Mutations in an antibody Fv directed at TusB

The target is the archaeal sulfurtransferase complex subunit TusB.

Target sequence: MKLGIFVSDFRYDVKTLDKVKADEIGIFLVQDGVYNAVLKENGKSSDILEKGKVFALGDDIKFRGFKEDQVDERAEVVSYEDIVDLMMNNYEKLIWL

Starting heavy (HC) and light (LC) variable domains, each numbered sequentially: VH: QVQLKQSDAELVKPGASVKISCKASGYGYQNKPIHWVKQKPEQGLDWIGYIILDSGITKYNEKFKDKVTLTADKSSSTASMHLNSLTSEDSAVYFCKRLQFHVEYWGQGTTLTVSS VL: DILMTQSHKFMSTSVGDRVSITCKASQDIYNELAWYQQKPGRSPKVLIYSATKRQTGVPDRFTGSGSGTDFTLTISNVQSEDLTDYFCQQSQDYPLTFGVGTKLELK

In silico complex, binder last:
Amino acid sequence: MKLGIFVSDFRYDVKTLDKVKADEIGIFLVQDGVYNAVLKENGKSSDILEKGKVFALGDDIKFRGFKEDQVDERAEVVSYEDIVDLMMNNYEKLIWL
Amino acid sequence: QVQLKQSDAELVKPGASVKISCKASGYGYQNKPIHWVKQKPEQGLDWIGYIILDSGITKYNEKFKDKVTLTADKSSSTASMHLNSLTSEDSAVYFCKRLQFHVEYWGQGTTLTVSS
Amino acid sequence: DILMTQSHKFMSTSVGDRVSITCKASQDIYNELAWYQQKPGRSPKVLIYSATKRQTGVPDRFTGSGSGTDFTLTISNVQSEDLTDYFCQQSQDYPLTFGVGTKLELK
């Protein structure tokens, strides 16, 4: 089962995702969720970057004043259309955090 | 699948300039860095810098900023590294690489030989 | 610049043995550490990323451990094809920096 997870907030502790049983986890960073791909806290990147395939909405990054080179390399910067396509064709279940 | 194909080996004279290219195929998103790495025989690896294909944004290792210029051609999905004022210290194998999620893709390497 | 130190340039082992290669960072790099294998004339190949996570397709005899400044790549049940070069790389801060490598050779 391929699980898609929407993250719209800046979160520091996602250890509960370690308990999720899925063949693939896709993580969609939208709205303030994109901060997980551009900010570090005390020099440390967000743990969410290690919890699955991370897709960060480019429009939300740009709206918040960040440039492409500020995005953590582990995240793929995607369009809204890419997110819709991934939701419809790649992930069988969707949840919101 | 991402594939990175680099230009052929070069033999050049001191003082010349050279361009080494790296063409990406299967590249889904052009908003990610393509990194360049230098490897001399019997020595470690040096990170040279990166370029982002779609924006042309670059970052350089300070030790290479006067030696190397990185350029991008978005339409051909090609990053190029320009080396100037060549000396024997520039003789090395040069790699391009990029990350997609957690998977690294490396070019095959381009051997540069600077010979008097 | 973050200095990456591999204390042993050469290590001798036998097929079937267990060997551990170390890498030390000059400052805290958290889990931002990768281990590479490189065979002569070839491009480097990632074995371990984020200090402990095995890359897809890498045999489970390769194990990464450590965090912060001290990191270890362990090869259990060494195979003949494992007798080659290994180096670490940090991605915590620019410039990206590499260890000078450890060559694993037949005893």
């Amino acid at each position: 089962m391929k699980l898609g997870i929407f993250v719209s907030d800046f979160r520091y502790d996602v250890k509960t995702l370690d308990k999720v049983k899925a063949d693939e986890i896709g993580i969609f960073l939208v709205q303030d969720g994109v901060y997980n791909a551009v900010l570090k806290e005390n020099g440390k990147s967000s743990d969410i970057l290690e919890k699955g395939k991370v897709f960060a909405l480019g429009d939300d990054i740009k709206f918040r004043g960040f440039k492409e080179d500020q995005v953590d390399e582990r995240a793929e910067v995607v369009s809204y259309e890419d997110i819709v396509d991934l939701m419809m064709n790649n992930y069988e279940k969707l949840i919101w955090l | 699948q991402v594939q990175l194909k680099q230009s052929d080996a070069e033999l050049v004279k001191p003082g010349a300039s050279v361009k080494i290219s790296c063409k990406a195929s299967g590249y889904g998103y052009q908003n990610k860095p393509i990194h360049w790495v230098k490897q001399k025989p019997e020595q470690g690896l040096d990170w040279i810098g990166y370029i982002i294909l779609d924006s042309g944004i670059t970052k350089y290792n300070e030790k290479f900023k006067d030696k190397v210029t990185l350029t991008a051609d978005k339409s051909s999905s090609t990053a190029s590294m320009h080396l100037n004022s060549l000396t024997s210290e520039d003789s090395a194998v040069y790699f391009c690489k990029r990350l997609q999620f957690h998977v690294e893709y490396w070019g095959q390497g381009t051997t540069l030989t600077v010979s008097s | 610049d973050i200095l990456m130190t591999q204390s042993h340039k050469f290590m001798s082992t036998s097929v079937g043995d267990r060997v551990s290669i170390t890498c030390k960072a000059s400052q805290d790099i958290y889990n931002e550490l990768a281990w590479y294998q490189q065979k002569p004339g070839r491009s480097p190949k990632v074995l371990i990323y984020s200090a402990t996570k095995r890359q897809t397709g890498v045999p489970d005899r390769f194990t990464g451990s450590g965090s912060g400044t001290d990191f270890t790549l362990t090869i259990s049940n060494v195979q003949s094809e494992d007798l080659t070069d290994y180096f670490c790389q940090q991605s915590q801060d620019y410039p990206l920096t590499f260890g000078v490598g450890t060559k694993l050779e037949l005893k």

All structures and binding changes here are a computational model's predictions, and none has been measured.

Mutant 1. Changing Y to R at HC position 50, in CDR-H2, is predicted to improve binding. The tyrosine rests against target D69, a helical residue, while the arginine only grazes it, so the direct contacts do not explain the gain. A positive charge near this acidic stretch could help at a distance, but no salt bridge appears. The mutant becomes the baseline.

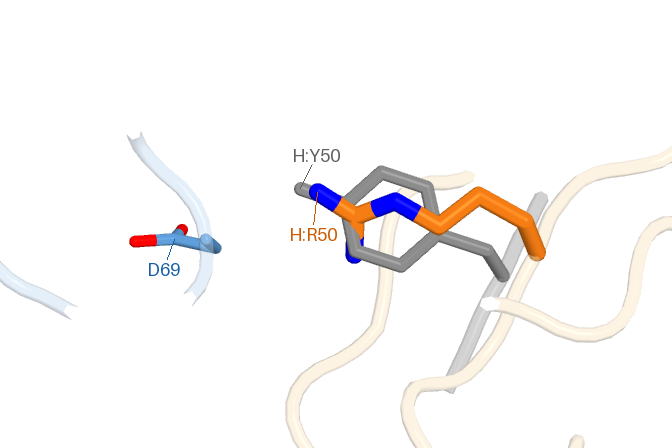
HC Y to R at position 50 beside target D69, with the old side chain in gray, the new one in orange and target residues in blue. Only one of the repeated predictions is pictured each time, with dashes for its possible hydrogen bonds; a bond that most other predictions lack is treated as absent in the text.

Mutant 2. With Y to N at HC position 29, in CDR-H1, computed binding is essentially unchanged. The tyrosine lies across target F55, V78, D82 and L86, a partly hydrophobic patch formed by strand and helix residues. Asparagine gives that up and instead sits against target E76 and hydrogen-bonds to it. The polar contact may make up for the lost packing. The baseline keeps Y29.

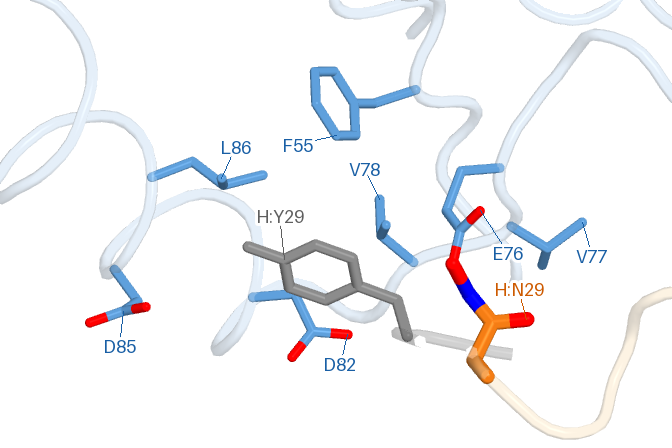
HC Y to N at position 29, with target F55, E76, V78, D82 and L86.

Mutant 3. The mutation K to A at HC position 32, also in CDR-H1, is predicted to destabilize the complex. In the baseline, the lysine lies against target E76, forms a salt bridge with it and hydrogen-bonds to the backbone of target E73. Alanine's methyl group can make neither bond, and the Fv docks differently, with A32 against target L39. I infer that the lysine helps hold this baseline in place, and it is retained.

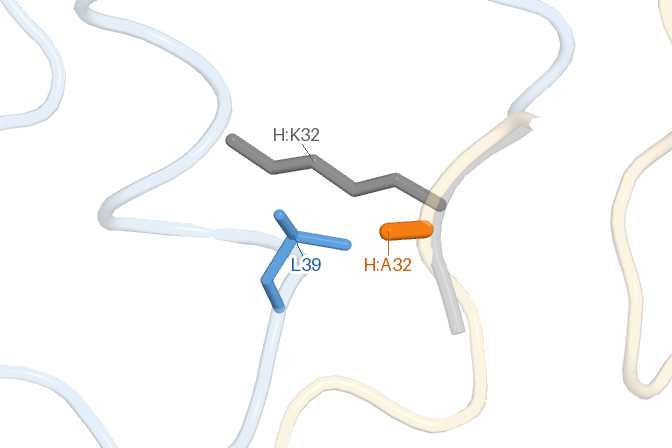
HC K to A at position 32 near target L39, with the old binder superimposed on the new pose.

Mutant 4. Replacing P with R at HC position 33, in CDR-H1, is predicted to boost binding. Proline simply leans on target E73. Arginine keeps that contact and also hydrogen-bonds to the backbone of target E68 and V71, where a helix gives way to a loop. Its long side chain and guanidinium group are well suited to reaching carbonyl oxygens in acidic surroundings.

The neighbors gain too: HC Q30 forms a main-chain hydrogen bond with target V77, and HC N31 bonds to the backbone of target A75 and packs against target E76. Removing proline's constraint may let CDR-H1 settle along this strand. R33 is carried forward with R50.

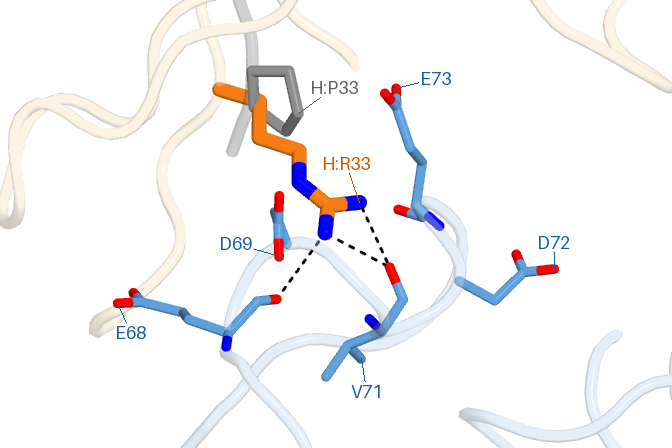
HC P to R at position 33, with target E68, D69, V71 and E73.

Mutant 5. Computed binding goes down with E to W at LC position 32, in CDR-L1. The glutamate forms a salt bridge with R74 in a target loop. Tryptophan exchanges this for packing against target E50 and R74, and HC H102 loses its own contact with that arginine. The large ring may be intruding on a charged site that both chains share. LC E32 stays.

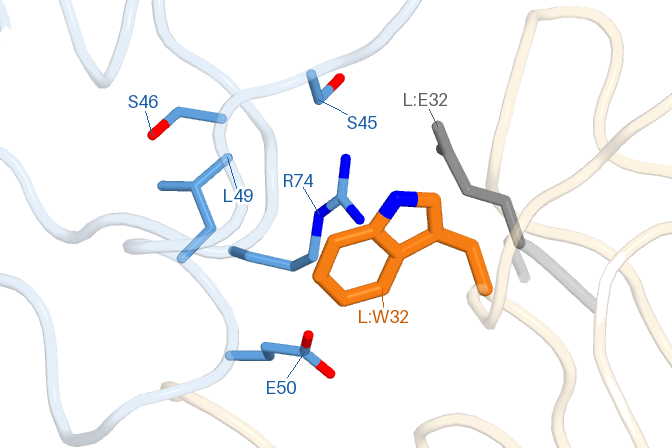
LC E to W at position 32, with target L49, E50 and R74.

Mutant 6. Combining Y to I at LC position 30 with E to D at LC position 32 scores about level with the baseline. Isoleucine still covers target G43 and K44, but cannot reproduce the tyrosine's hydrogen bond to the backbone of target N42. The shorter aspartate loses the salt bridge to target R74 and finds no lasting partner. LC K53, Q92 and Y94 also lose hydrogen bonds to the target.

The contacts do not explain why this costs so little. The result does suggest that tryptophan's bulk mattered in mutant 5, beyond the missing salt bridge. Neither mutation is kept.

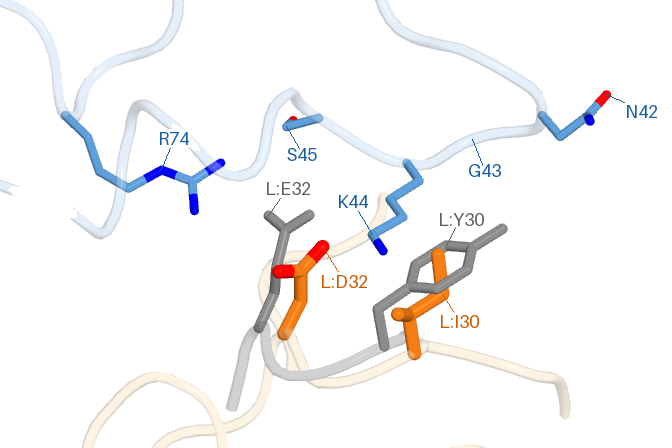
LC Y to I at position 30 and E to D at position 32, with target N42, G43, K44 and R74.

Mutant 7. Y to W at HC position 29 is predicted to impair binding. Like the tyrosine, the tryptophan contacts target F55, E76 and D82, but it trades V78 for L86. Meanwhile HC Q30 loses its packing and main-chain bond with target V77, and HC N31 loses its bond to the same backbone. Accommodating the larger ring probably pulls CDR-H1 off the strand, which would fit with the small asparagine being tolerated earlier. Y29 remains.

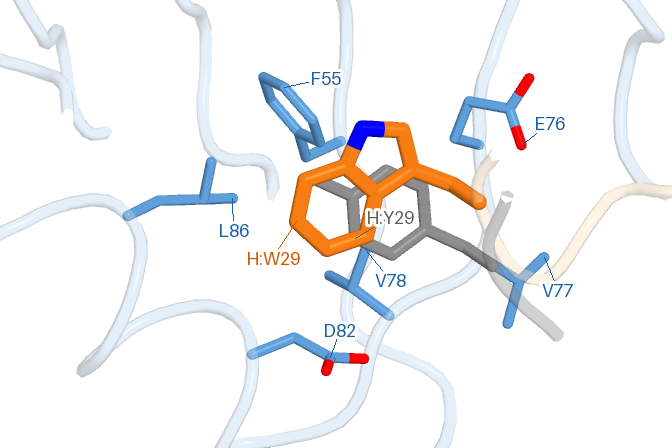
HC Y to W at position 29, with target F55, E76, V77, V78, D82 and L86.

Mutant 8. The double mutant with N to H at HC position 31 and I to V at HC position 52 scores below the baseline. Histidine still touches target E68 and V77, but loses the asparagine's contact with target E76 and its hydrogen bonds to the backbone of target A75 and V77. In CDR-H2, the isoleucine packs against target E68 and D69, whereas the smaller valine hardly reaches D69.

HC Y29 picks up target L86, but the bonds from HC Q30 to target V77 and from HC S55 to target E68 disappear. Either mutation could be responsible for the decline, and both are dropped.

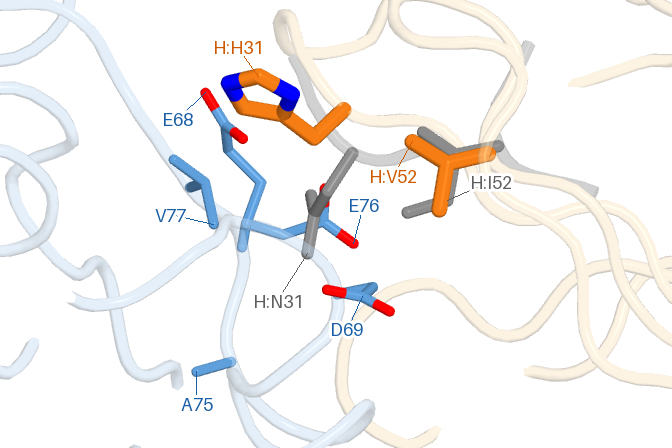
HC N to H at position 31 and I to V at position 52, with target E68, D69, A75, E76 and V77.

Mutant 9. S to G at LC position 50, in CDR-L2, makes no clear difference to predicted binding. The serine hydroxyl hydrogen-bonds to E50 on a target helix, and glycine offers nothing in its place. That bond seems to add little, perhaps because water can serve the glutamate about as well. The baseline is unchanged.

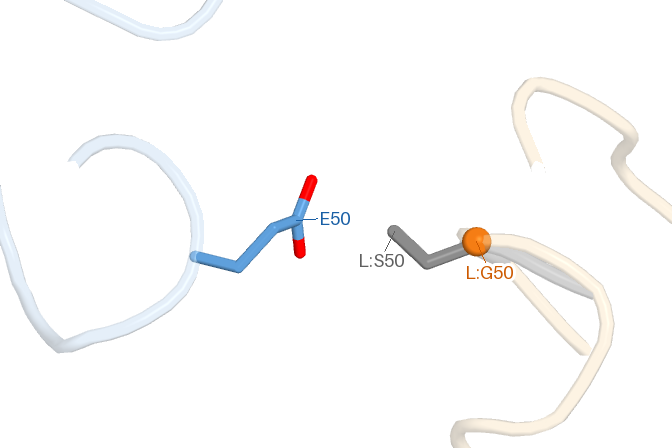
LC S to G at position 50, with target E50.

Mutant 10. Together, K to R at HC position 32 and R to Y at HC position 50 are predicted to stabilize the complex. The restored tyrosine packs against target D69, where the arginine only skims D69 and E73. At position 32, the lysine no longer has a persistent target contact in this baseline, and the arginine has none either. HC R33 gains a hydrogen bond to the backbone of target D69 and loses the one to E68, while LC Y94 loses its bond to target E73.

With R33 now supplying positive charge nearby, packing may be more useful than another arginine at position 50. The mutations are not tested separately on this baseline, however, so neither can take the credit. Both enter the new baseline.

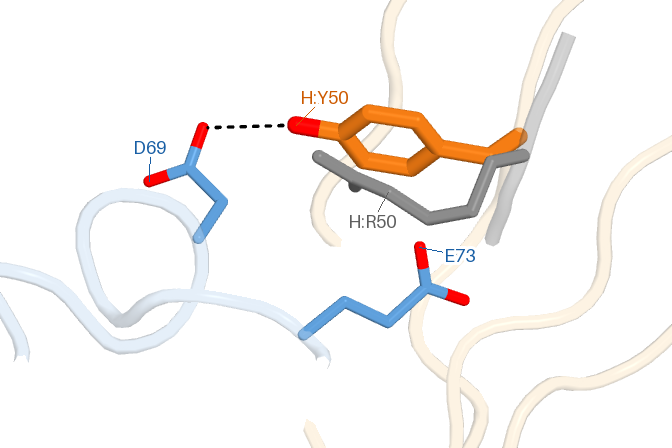
HC R to Y at position 50, with target D69 and E73.

Mutant 11. Computed binding holds steady with D to E at LC position 93, in CDR-L3. Neither side chain engages the target consistently, and the charge is the same, so the extra methylene has little to act on. The mutation is not adopted.

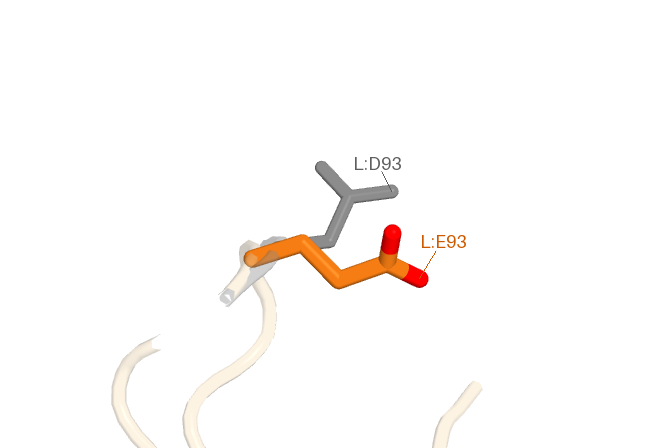
LC D to E at position 93, with no target residue close enough to be drawn.

Mutant 12. L to R at HC position 99, in CDR-H3, scores about the same as the baseline. Arginine preserves the leucine's packing on target E73 and extends it to target R74, but this brings like charges together. HC R33 shifts its packing from target E73 to D69, and HC I52 loses touch with target E68. The gains and penalties plausibly cancel, and L99 is retained.

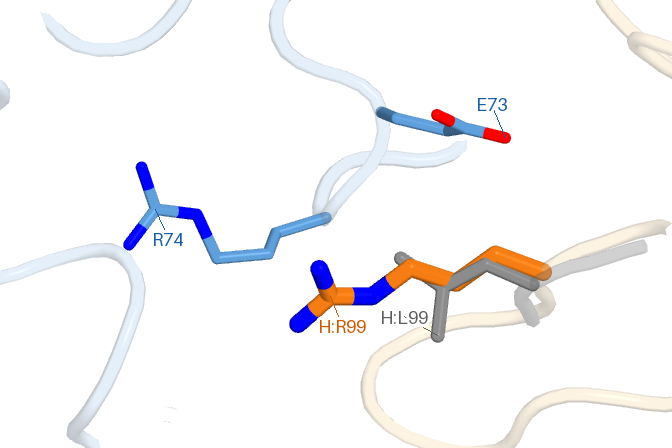
HC L to R at position 99, with target E73 and R74.

Mutant 13. Changing Y to K at LC position 30 leaves predicted binding about where it was. The tyrosine bonds to the backbone of target N42 and lies over G43 and K44, while the lysine merely brushes N42 and G43. The backbone of LC Q92 also loses its hydrogen bond to target K40. As in mutant 6, this target loop appears to contribute little. Y30 stays in the baseline.

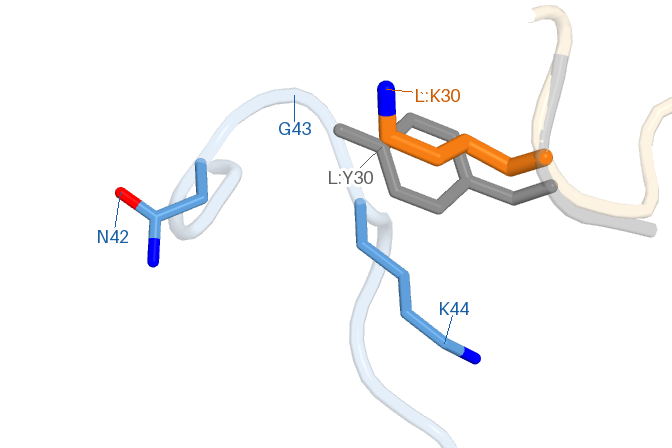
LC Y to K at position 30, with target N42, G43 and K44.

Mutant 14. With K to I at LC position 53, in CDR-L2, computed binding again shows no clear shift. The salt bridge to target E50 is replaced by a glancing contact, and HC L99 gains packing against target R74. That packing could offset the loss, or, as mutant 9 suggests, bonds to E50 may be worth little. The lysine is kept.

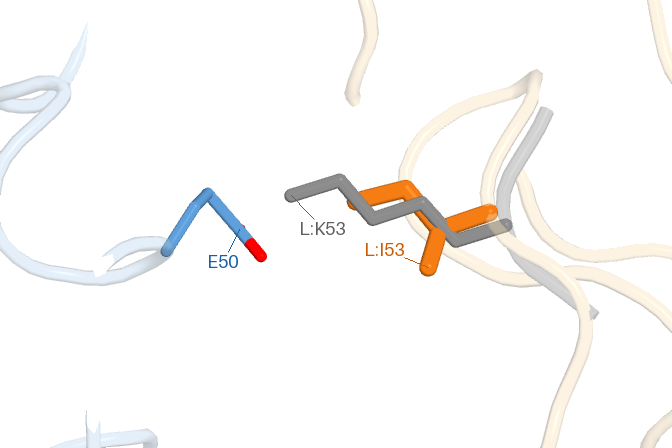
LC K to I at position 53, with target E50.

Mutant 15. Pairing R to N at HC position 33 with L to R at HC position 99 is predicted to diminish binding. Asparagine still contacts target E73, but it is shorter, uncharged and loses the hydrogen bond to the backbone of target D69. R99 again lies against target E73 and R74, close to the latter's positive charge, and HC N31 loses its bond to the backbone of target V77.

Because R99 alone was neutral on this same baseline, the change at position 33 is the likely cause. An arginine at 99 does not seem able to substitute for it, and the pair is discarded.

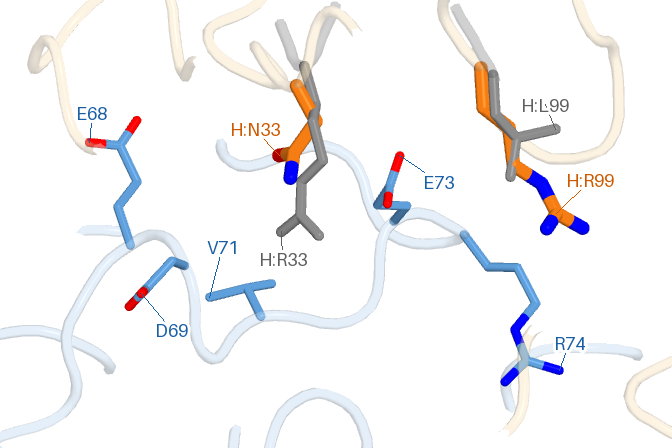
HC R to N at position 33 and L to R at position 99, with target D69, E73 and R74.

Mutant 16. Computed binding goes down sharply with R to M at HC position 33. Arginine packs against target E73 and bonds to the backbone of target D69; with methionine, the model finds no reliable placement for the Fv, so there are no new contacts to interpret. Methionine has much of arginine's reach without its charge or hydrogen-bond donors, suggesting that length alone is insufficient. That does not fully explain the size of the drop, since the starting proline also lacks these features and still docks. R33 is retained.

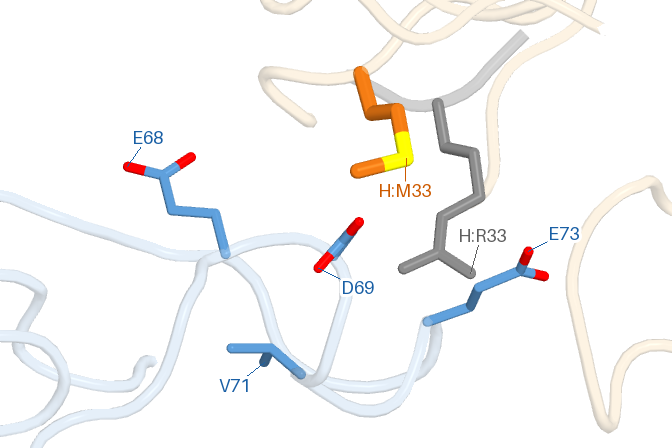
HC R to M at position 33, with target E68, D69, V71 and E73.

The best design overall is mutant 10, which scores far above the starting Fv and has a confidently predicted interface. Since HC position 50 has returned to tyrosine, it differs from the start only by K to R at HC position 32 and P to R at HC position 33.

Final sequences: VH: QVQLKQSDAELVKPGASVKISCKASGYGYQNRRIHWVKQKPEQGLDWIGYIILDSGITKYNEKFKDKVTLTADKSSSTASMHLNSLTSEDSAVYFCKRLQFHVEYWGQGTTLTVSS VL: DILMTQSHKFMSTSVGDRVSITCKASQDIYNELAWYQQKPGRSPKVLIYSATKRQTGVPDRFTGSGSGTDFTLTISNVQSEDLTDYFCQQSQDYPLTFGVGTKLELK

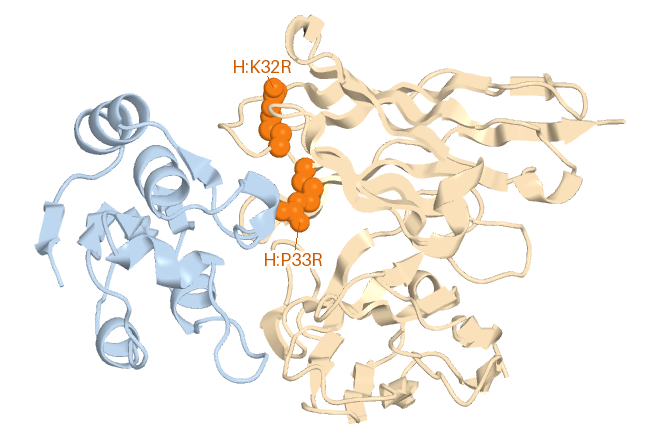
The whole final complex, with the target in pale blue, the binder in pale orange and the side chains that differ from the start as orange spheres.

For this face of TusB, the predictions favor a heavy chain that follows the acidic segment from target E68 to V77 and hydrogen-bonds to its backbone. The clearest preference is for arginine at HC 33, which bonds to the backbone of target D69 and packs on E73; proline, asparagine and especially methionine fare worse. They also favor keeping HC Q30 and the small amide of N31 against target V77, and a basic residue at HC 32, although the final arginine there makes no persistent contact.

Around this core, the modelled interface uses aromatic and aliphatic side chains at HC Y50, I52 and I57 to cover target D69. HC H35 bonds to target E73, R98 pairs with target E76, F101 covers target K53, F55 and E76, and H102 contacts target L49, E50 and R74. Of these, only positions 50 and 52 were varied, so the needs of the rest are untested.

The light chain is more forgiving, with little predicted change from the substitutions tried at LC 30, 50, 53 and 93. The predictions argue against tryptophan at HC 29 or LC 32, against alanine at HC 32, and against changes that loosen the hold of CDR-H1 on the target backbone.